# Reading the interface of a helical minibinder

The starting design is a 67-residue minibinder that lays two helices and an N-terminal loop against its target, the anaerobic ribonucleoside-triphosphate reductase-activating protein. All structures and binding effects described here are computed, not measured.

Target sequence: MHIADYKKFDVLNGKGLRNSLFTSGCTHHCKGCFNAATWNFAYGVPYTREFEDQVIADLQVEDIRVAGLSILGGEPFQNVDGLLGLVRRVRAECPGKDIWIWSGYTFEEILADASRTELLAYCDVLIDGRFMLERRNLKLKWRGSENQRVLDVRESLRERAAVWLKSERDGL

Starting binder: NNSYRTREEIFQVLYDMLEDAVRRYKRKGLTADQIRAKLMPLFVKLFASYGFGAEARETFEYVLENA

Predicted starting complex, target first:
Amino acid sequence: MHIADYKKFDVLNGKGLRNSLFTSGCTHHCKGCFNAATWNFAYGVPYTREFEDQVIADLQVEDIRVAGLSILGGEPFQNVDGLLGLVRRVRAECPGKDIWIWSGYTFEEILADASRTELLAYCDVLIDGRFMLERRNLKLKWRGSENQRVLDVRESLRERAAVWLKSERDGL
Amino acid sequence: NNSYRTREEIFQVLYDMLEDAVRRYKRKGLTADQIRAKLMPLFVKLFASYGFGAEARETFEYVLENA
Repeated sequence: MHIADYKKFDVLNGKGLRNSLFTSGCTHHCKGCFNAATWNFAYGVPYTREFEDQVIADLQVEDIRVAGLSILGGEPFQNVDGLLGLVRRVRAECPGKDIWIWSGYTFEEILADASRTELLAYCDVLIDGRFMLERRNLKLKWRGSENQRVLDVRESLRERAAVWLKSERDGL
Repeated sequence: NNSYRTREEIFQVLYDMLEDAVRRYKRKGLTADQIRAKLMPLFVKLFASYGFGAEARETFEYVLENA
């Protein structure tokens, strides 16, 4: 797995102050994609144990507390094997920190794959759906186009159906 | 990406984080000078990274005095 970018103290990718990890690799190739360089699975730097240790340590910093980890990219669900170890460590070593994840797949497409469902089960919020330039809306929070959703993962898995995050429901 | 947040919303997130940090260290018994030494460089850099460099020091001192 390769890392396209890592942003500490990010206010732009999820609720509150977060650390944001951008994975490399995407086969969706959406028209108008904001970062086509991340389509290349070899773009950026290798994901190492030392880098993972740094991500975990950064979530534990007390001087400036972050709410959690945001996972974006490319397509994070095309890097499941590389991300499973990280999200397990976040749950084990960073109590009280949440995980937000962005995907060009829908919730329903993710559920069709067992390994992707396993990764999703560690996450708290899923932003799902491909970016569609023709549905772009600059007023939307967390998502770029109107077809995308902001889902409560726990409730969506329990219901086996997409359930909007309660705080974002009024934007429907 | 998330370019859809307003400048005011970004500032509010940064302000809330600074307020939380200052309050936590006050509860730990640190003096204003100790808090300034520990946190000011971090928060000035953070505010500047979002285009609030001109506001950073004044905002820090306001929070330090009033949090």

The binder's N-terminal loop lies by target Leu12, Leu138, Leu140 and Trp142. Helix 1 runs past target Val11, Gly16 and Leu17 toward the loop spanning Glu62 to Arg65. Helix 2 meets that same loop and continues to target Phe9, on a strand. Each variant carries a binder mutation and is compared with the parent, the best design up to that point.

## Along the two helices

Q: Where does the I10M variant, altered in helix 1, land relative to the parent?

A: On par in predicted binding, so the parent stays. Binder Ile10 rests against target Val11, and the longer, more flexible methionine also reaches Leu12. Nearby contacts appear too, including binder Val13 with target Leu17, but they bring no clear advantage.

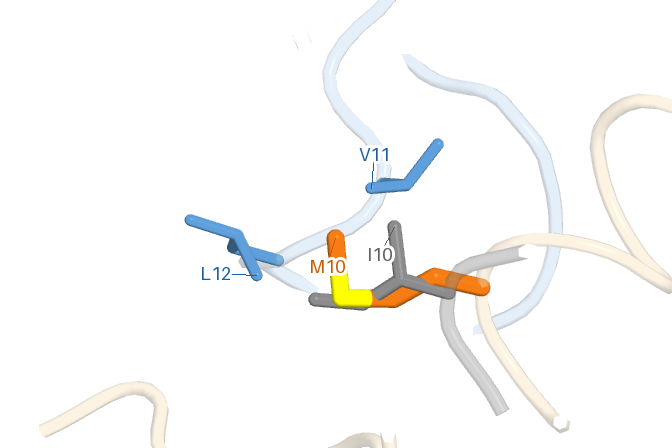
I10M beside target Val11 and Leu12, with the old side chain in gray, the new one in orange and target residues in blue. Dashes in these pictures mark polar contacts in a single prediction; the text follows the consensus of the predictions, so the two can differ.

Q: Is the L42N variant, altered in helix 2, worse at binding the target than the parent?

A: No, it is predicted to be equivalent, and leucine stays. Binder Leu42 lies against target Asp63, whereas the polar asparagine only grazes target Ile64. Leucine's packing here seems to contribute little.

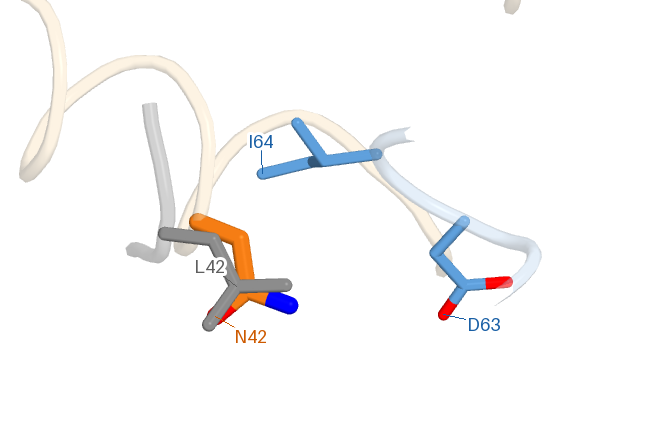
L42N with target Asp63 and Ile64.

Q: What verdict would you give V13R, in helix 1?

A: Unfavorable; predicted binding goes down, and valine is kept. Binder Val13 nestles against target Val11 and Gly16. The arginine variant cannot be placed reliably, so its contacts are unknown, but a long, charged side chain plausibly fits poorly so close to the target's backbone.

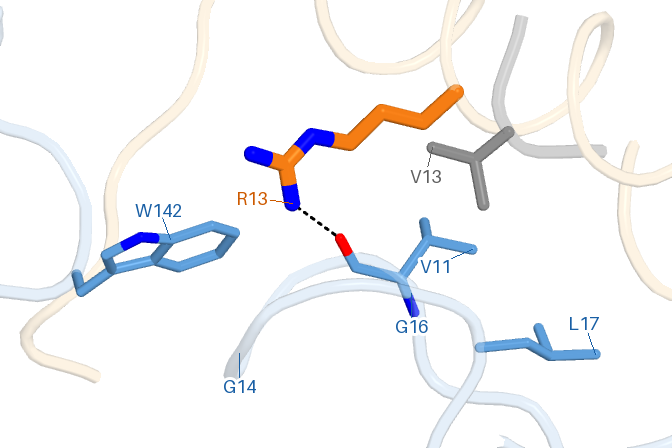
V13R with target Val11, Gly14, Gly16, Leu17 and Trp142.

Q: Can you tell me, is the L42F variant in helix 2 better, worse, or the same as the parent?

A: About the same, as modelled, so it is set aside. Phenylalanine trades leucine's contact with target Asp63 for the nonpolar Phe9 and Ile64. Meanwhile, binder Glu9 gains a salt bridge to target Lys141, and binder Lys38 loses its bridge to target Asp63. The gains and losses may cancel.

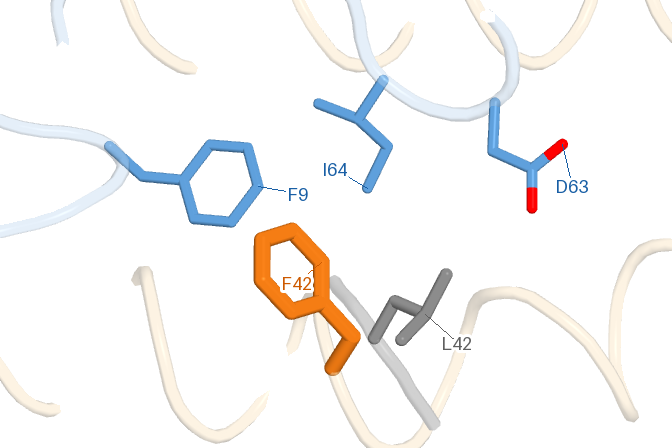
L42F with target Phe9, Asp63 and Ile64.

Q: Weaker or stronger: the binder with L46G in helix 2?

A: Far weaker in the prediction, so leucine remains. Binder Leu46 presses against the ring of target Phe9, and the glycine variant yields no trustworthy bound arrangement. Glycine removes the side chain and tends to loosen helices, and either effect could contribute.

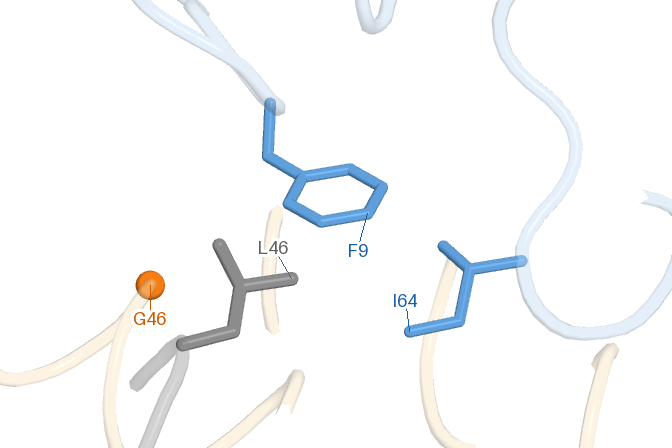
L46G with target Phe9 and Ile64.

Q: Where does R24K, farther along helix 1, land relative to the parent?

A: Below it in predicted binding, and arginine stays. Binder Arg24 hydrogen-bonds to the backbone of target Glu62 and lies against target Arg65 despite their like charges. Lysine's placement is uncertain. Since it keeps the charge, the result suggests that arginine's reach or its flat, hydrogen-bonding guanidinium group matters.

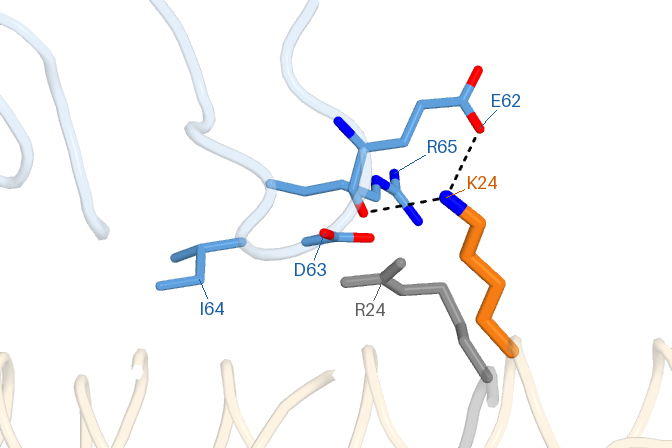
R24K with target Glu62, Asp63, Ile64 and Arg65.

## The N-terminal tip

Q: Is the N1M variant, altered at the start of the chain, worse at binding than the parent?

A: No, it is computed to be equivalent and is not carried forward. Binder Asn1 only brushes target Phe34, while methionine settles against the ring. Chain ends are often mobile, which may limit the value of such a contact.

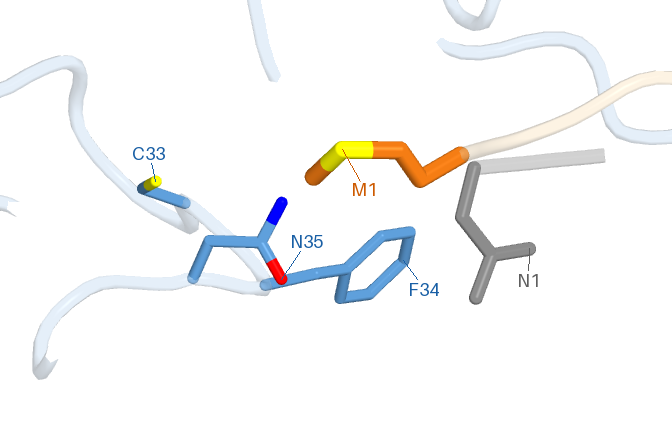
N1M with target Cys33, Phe34 and Asn35.

## Helix 2 against target Phe9, Asp63 and Ile64

Q: What verdict would you give F43W, in helix 2?

A: Favorable; predicted binding goes up, and this variant becomes the parent. Binder Phe43 leans on target Ile64. Tryptophan keeps that contact and adds a hydrogen bond to the backbone of target Asp63. Its ring NH, a donor that phenylalanine lacks, is a likely source of the gain, although contacts also shift in the binder's N-terminal loop.

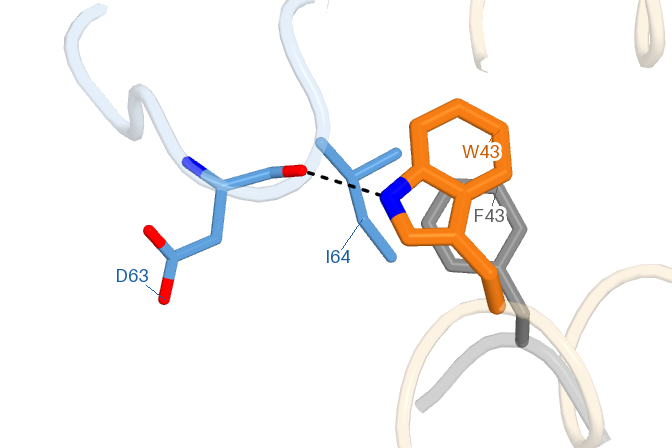
F43W with target Asp63 and Ile64.

Q: Is the L46V variant in helix 2 better, worse, or the same as the parent?

A: Far worse, by prediction, so leucine is kept. In this parent, binder Leu46 touches both target Phe9 and Ile64, while the valine variant has no dependable placement. Valine is nonpolar but shorter, and its branching near the backbone suits helices less well. Like glycine, it may lack both leucine's reach and its support for the helix.

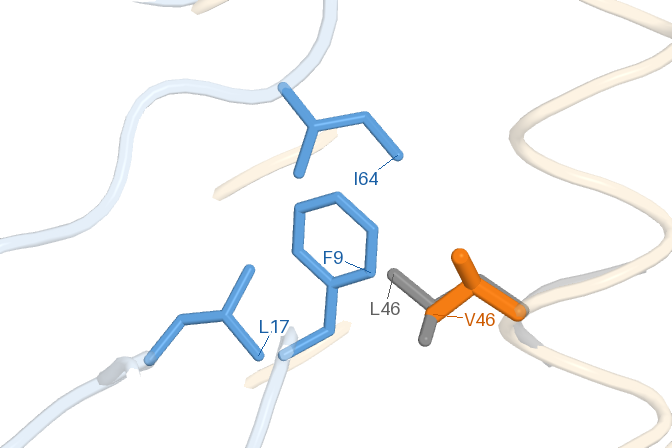
L46V with target Phe9, Leu17 and Ile64.

Q: Weaker or stronger: the binder with L39R, earlier in helix 2?

A: Weaker, as modelled, and the parent stands. Arginine keeps leucine's contact with target Asp63 and adds a salt bridge to it. However, binder Lys38 loses its own bridge to that aspartate, binder Tyr25 moves its hydrogen bond to the aspartate's backbone, and binder Arg24 loses a bridge to target Glu62. The new charge pair seems to disrupt more than it adds.

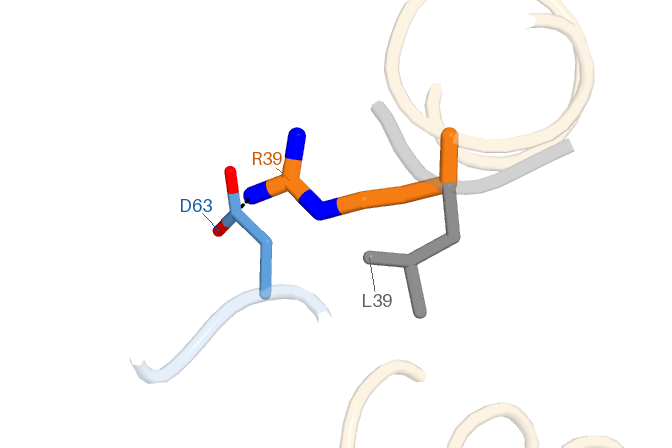
L39R with target Asp63.

## Helix 1 and the loop leading into it

Q: Where does M17Y, midway along helix 1, land relative to the parent?

A: Far above it in predicted binding, and it joins F43W in the new parent. Binder Met17 only skims target Leu17 and Arg65, whereas tyrosine sits against target Gly16 and Leu17. Glycine leaves its backbone accessible, and a broad, flat ring probably covers that surface better than a thin, flexible chain.

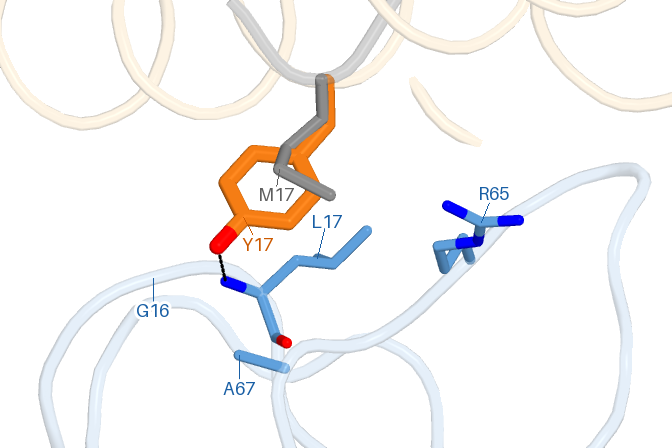
M17Y with target Gly16, Leu17, Arg65 and Ala67.

Q: Is the I10L variant in helix 1 worse at binding than the parent?

A: No, the prediction is equivalent, and isoleucine stays. Both isomers touch target Val11 and Leu12. Binder Tyr4 gains a backbone hydrogen bond to target Leu140, without evident benefit. Together with I10M, this suggests that nonpolar side chains of similar size are interchangeable here.

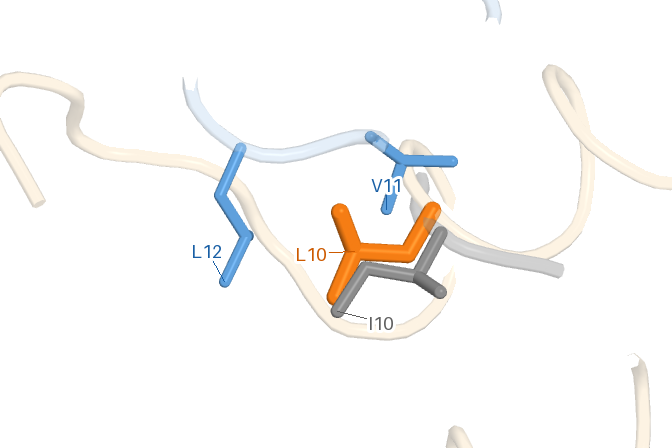
I10L with target Val11 and Leu12.

Q: What verdict would you give R24V, in helix 1?

A: Unfavorable; computed binding goes down, so arginine remains. In this parent, binder Arg24 holds target Glu62 through a salt bridge and a backbone hydrogen bond. Valine loses both and scarcely reaches target Arg65. Removing the like-charge pairing apparently does not compensate, and as with lysine, arginine's particular shape seems to be missed.

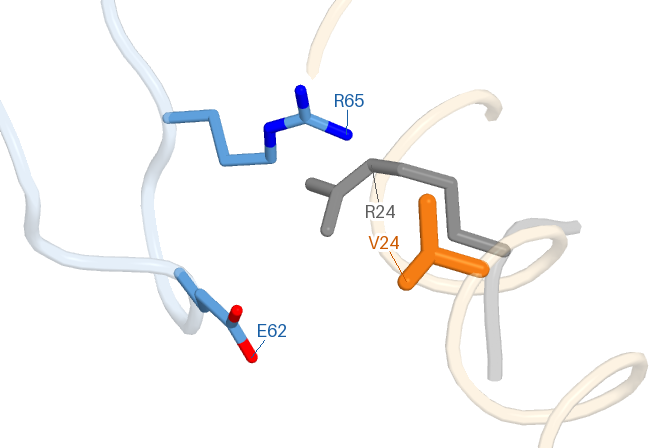
R24V with target Glu62 and Arg65.

Q: Can you tell me, is S3K in the N-terminal loop better, worse, or the same as the parent?

A: The same in predicted binding, so serine is retained. Binder Ser3 makes glancing contact with target Leu12, and lysine touches target Phe34 and Leu140 just as lightly. Neither is closely engaged, which may explain the indifference.

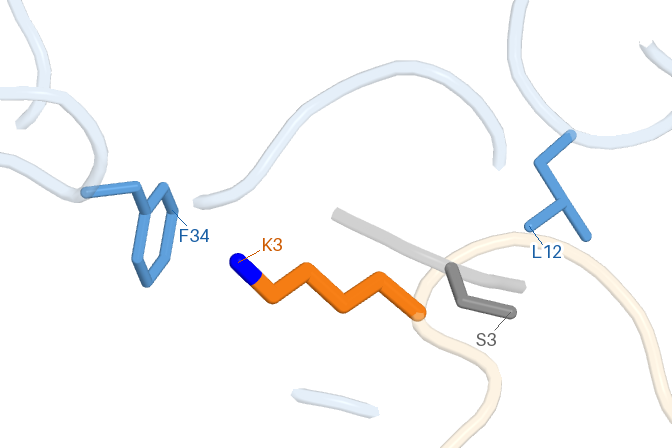
S3K with target Leu12 and Phe34.

Q: Weaker or stronger: the binder with Y17Q in helix 1?

A: Weaker, according to the prediction, and tyrosine stays. Glutamine still meets target Leu17 but gives up tyrosine's contact with target Gly16. Both flexible side chains tried here, methionine and glutamine, trail tyrosine, supporting the idea that the ring's coverage matters.

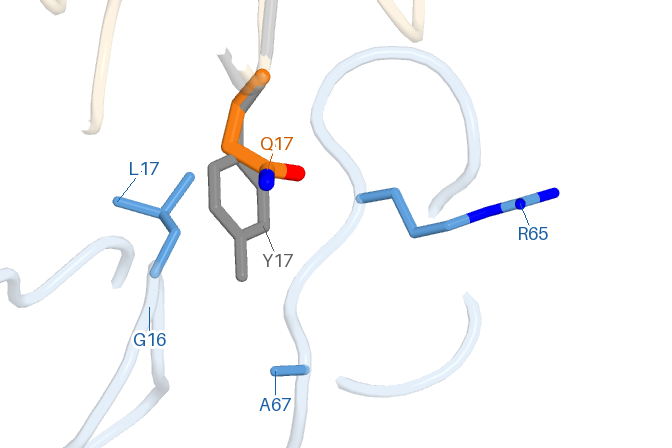
Y17Q with target Gly16, Leu17, Arg65 and Ala67.

Q: Where does R5M, in the N-terminal loop, land relative to the parent?

A: Above it in predicted binding, so it is carried forward. Binder Arg5 hydrogen-bonds to the backbone of target Val11 and Gly14 and rests on target Trp142. Methionine exchanges all this for contact with target Leu12. The contacts alone do not explain the gain; perhaps it helps to avoid stripping water from a charged group.

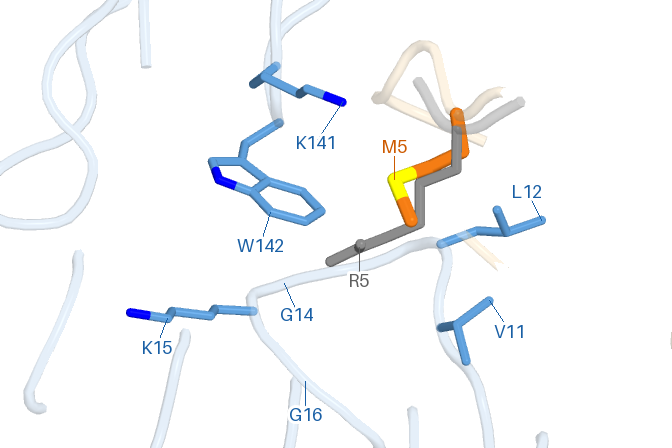
R5M with target residues including Val11, Leu12, Gly14 and Trp142.

## Helix 2 beside target Asp63

Q: Is the L42Q variant in helix 2 worse at binding than the parent?

A: No, it is modelled as equivalent, and leucine stays. Glutamine preserves leucine's contacts with target Asp63 and Ile64 and adds a hydrogen bond to the aspartate. That bond may merely replace one with water.

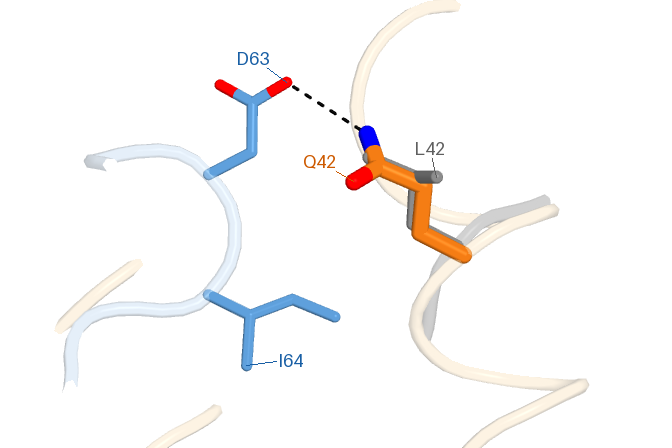
L42Q with target Asp63 and Ile64.

## The whole interface

The best design overall carries R5M, M17Y and F43W. It is predicted to bind far better than the start, and its interface is modelled with confidence.

Final binder: NNSYMTREEIFQVLYDYLEDAVRRYKRKGLTADQIRAKLMPLWVKLFASYGFGAEARETFEYVLENA

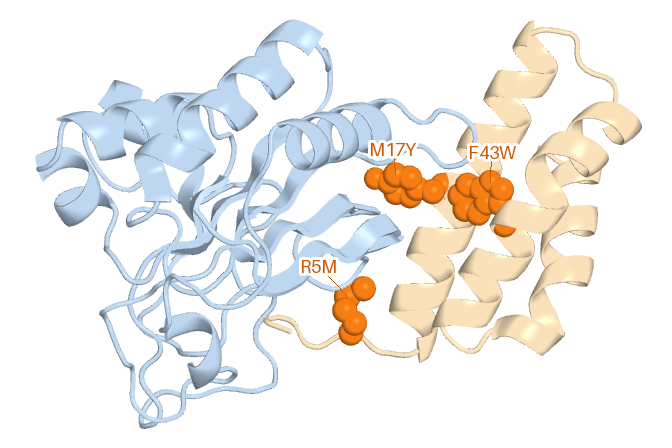
The final complex, with the target in pale blue, the binder in pale orange and the side chains changed by R5M, M17Y and F43W as orange spheres.

Against this target, the predictions favor aromatic side chains where the binder meets accessible loop backbone: tyrosine at position 17, over target Gly16 and Leu17, and tryptophan at 43, touching target Ile64 while bonding to the backbone of Asp63. They strongly favor leucine at binder position 46, against target Phe9 and Ile64, over glycine or valine. Near the target's Val11 to Gly16 loop, they prefer nonpolar binder residues, Met5 and Val13, to arginine.

On the polar side, they favor binder Arg24 at target Glu62 over lysine or valine. They also favor keeping binder Leu39, leaving Tyr25 and Lys38 paired with target Asp63 without a competing arginine. Binder position 10 accepts each of the similar nonpolar side chains tried, and positions 1, 3 and 42 tolerate more varied chemistry. Extra contacts at these tolerant sites bring no clear predicted gain, while the changes to avoid most are those that shorten Leu46.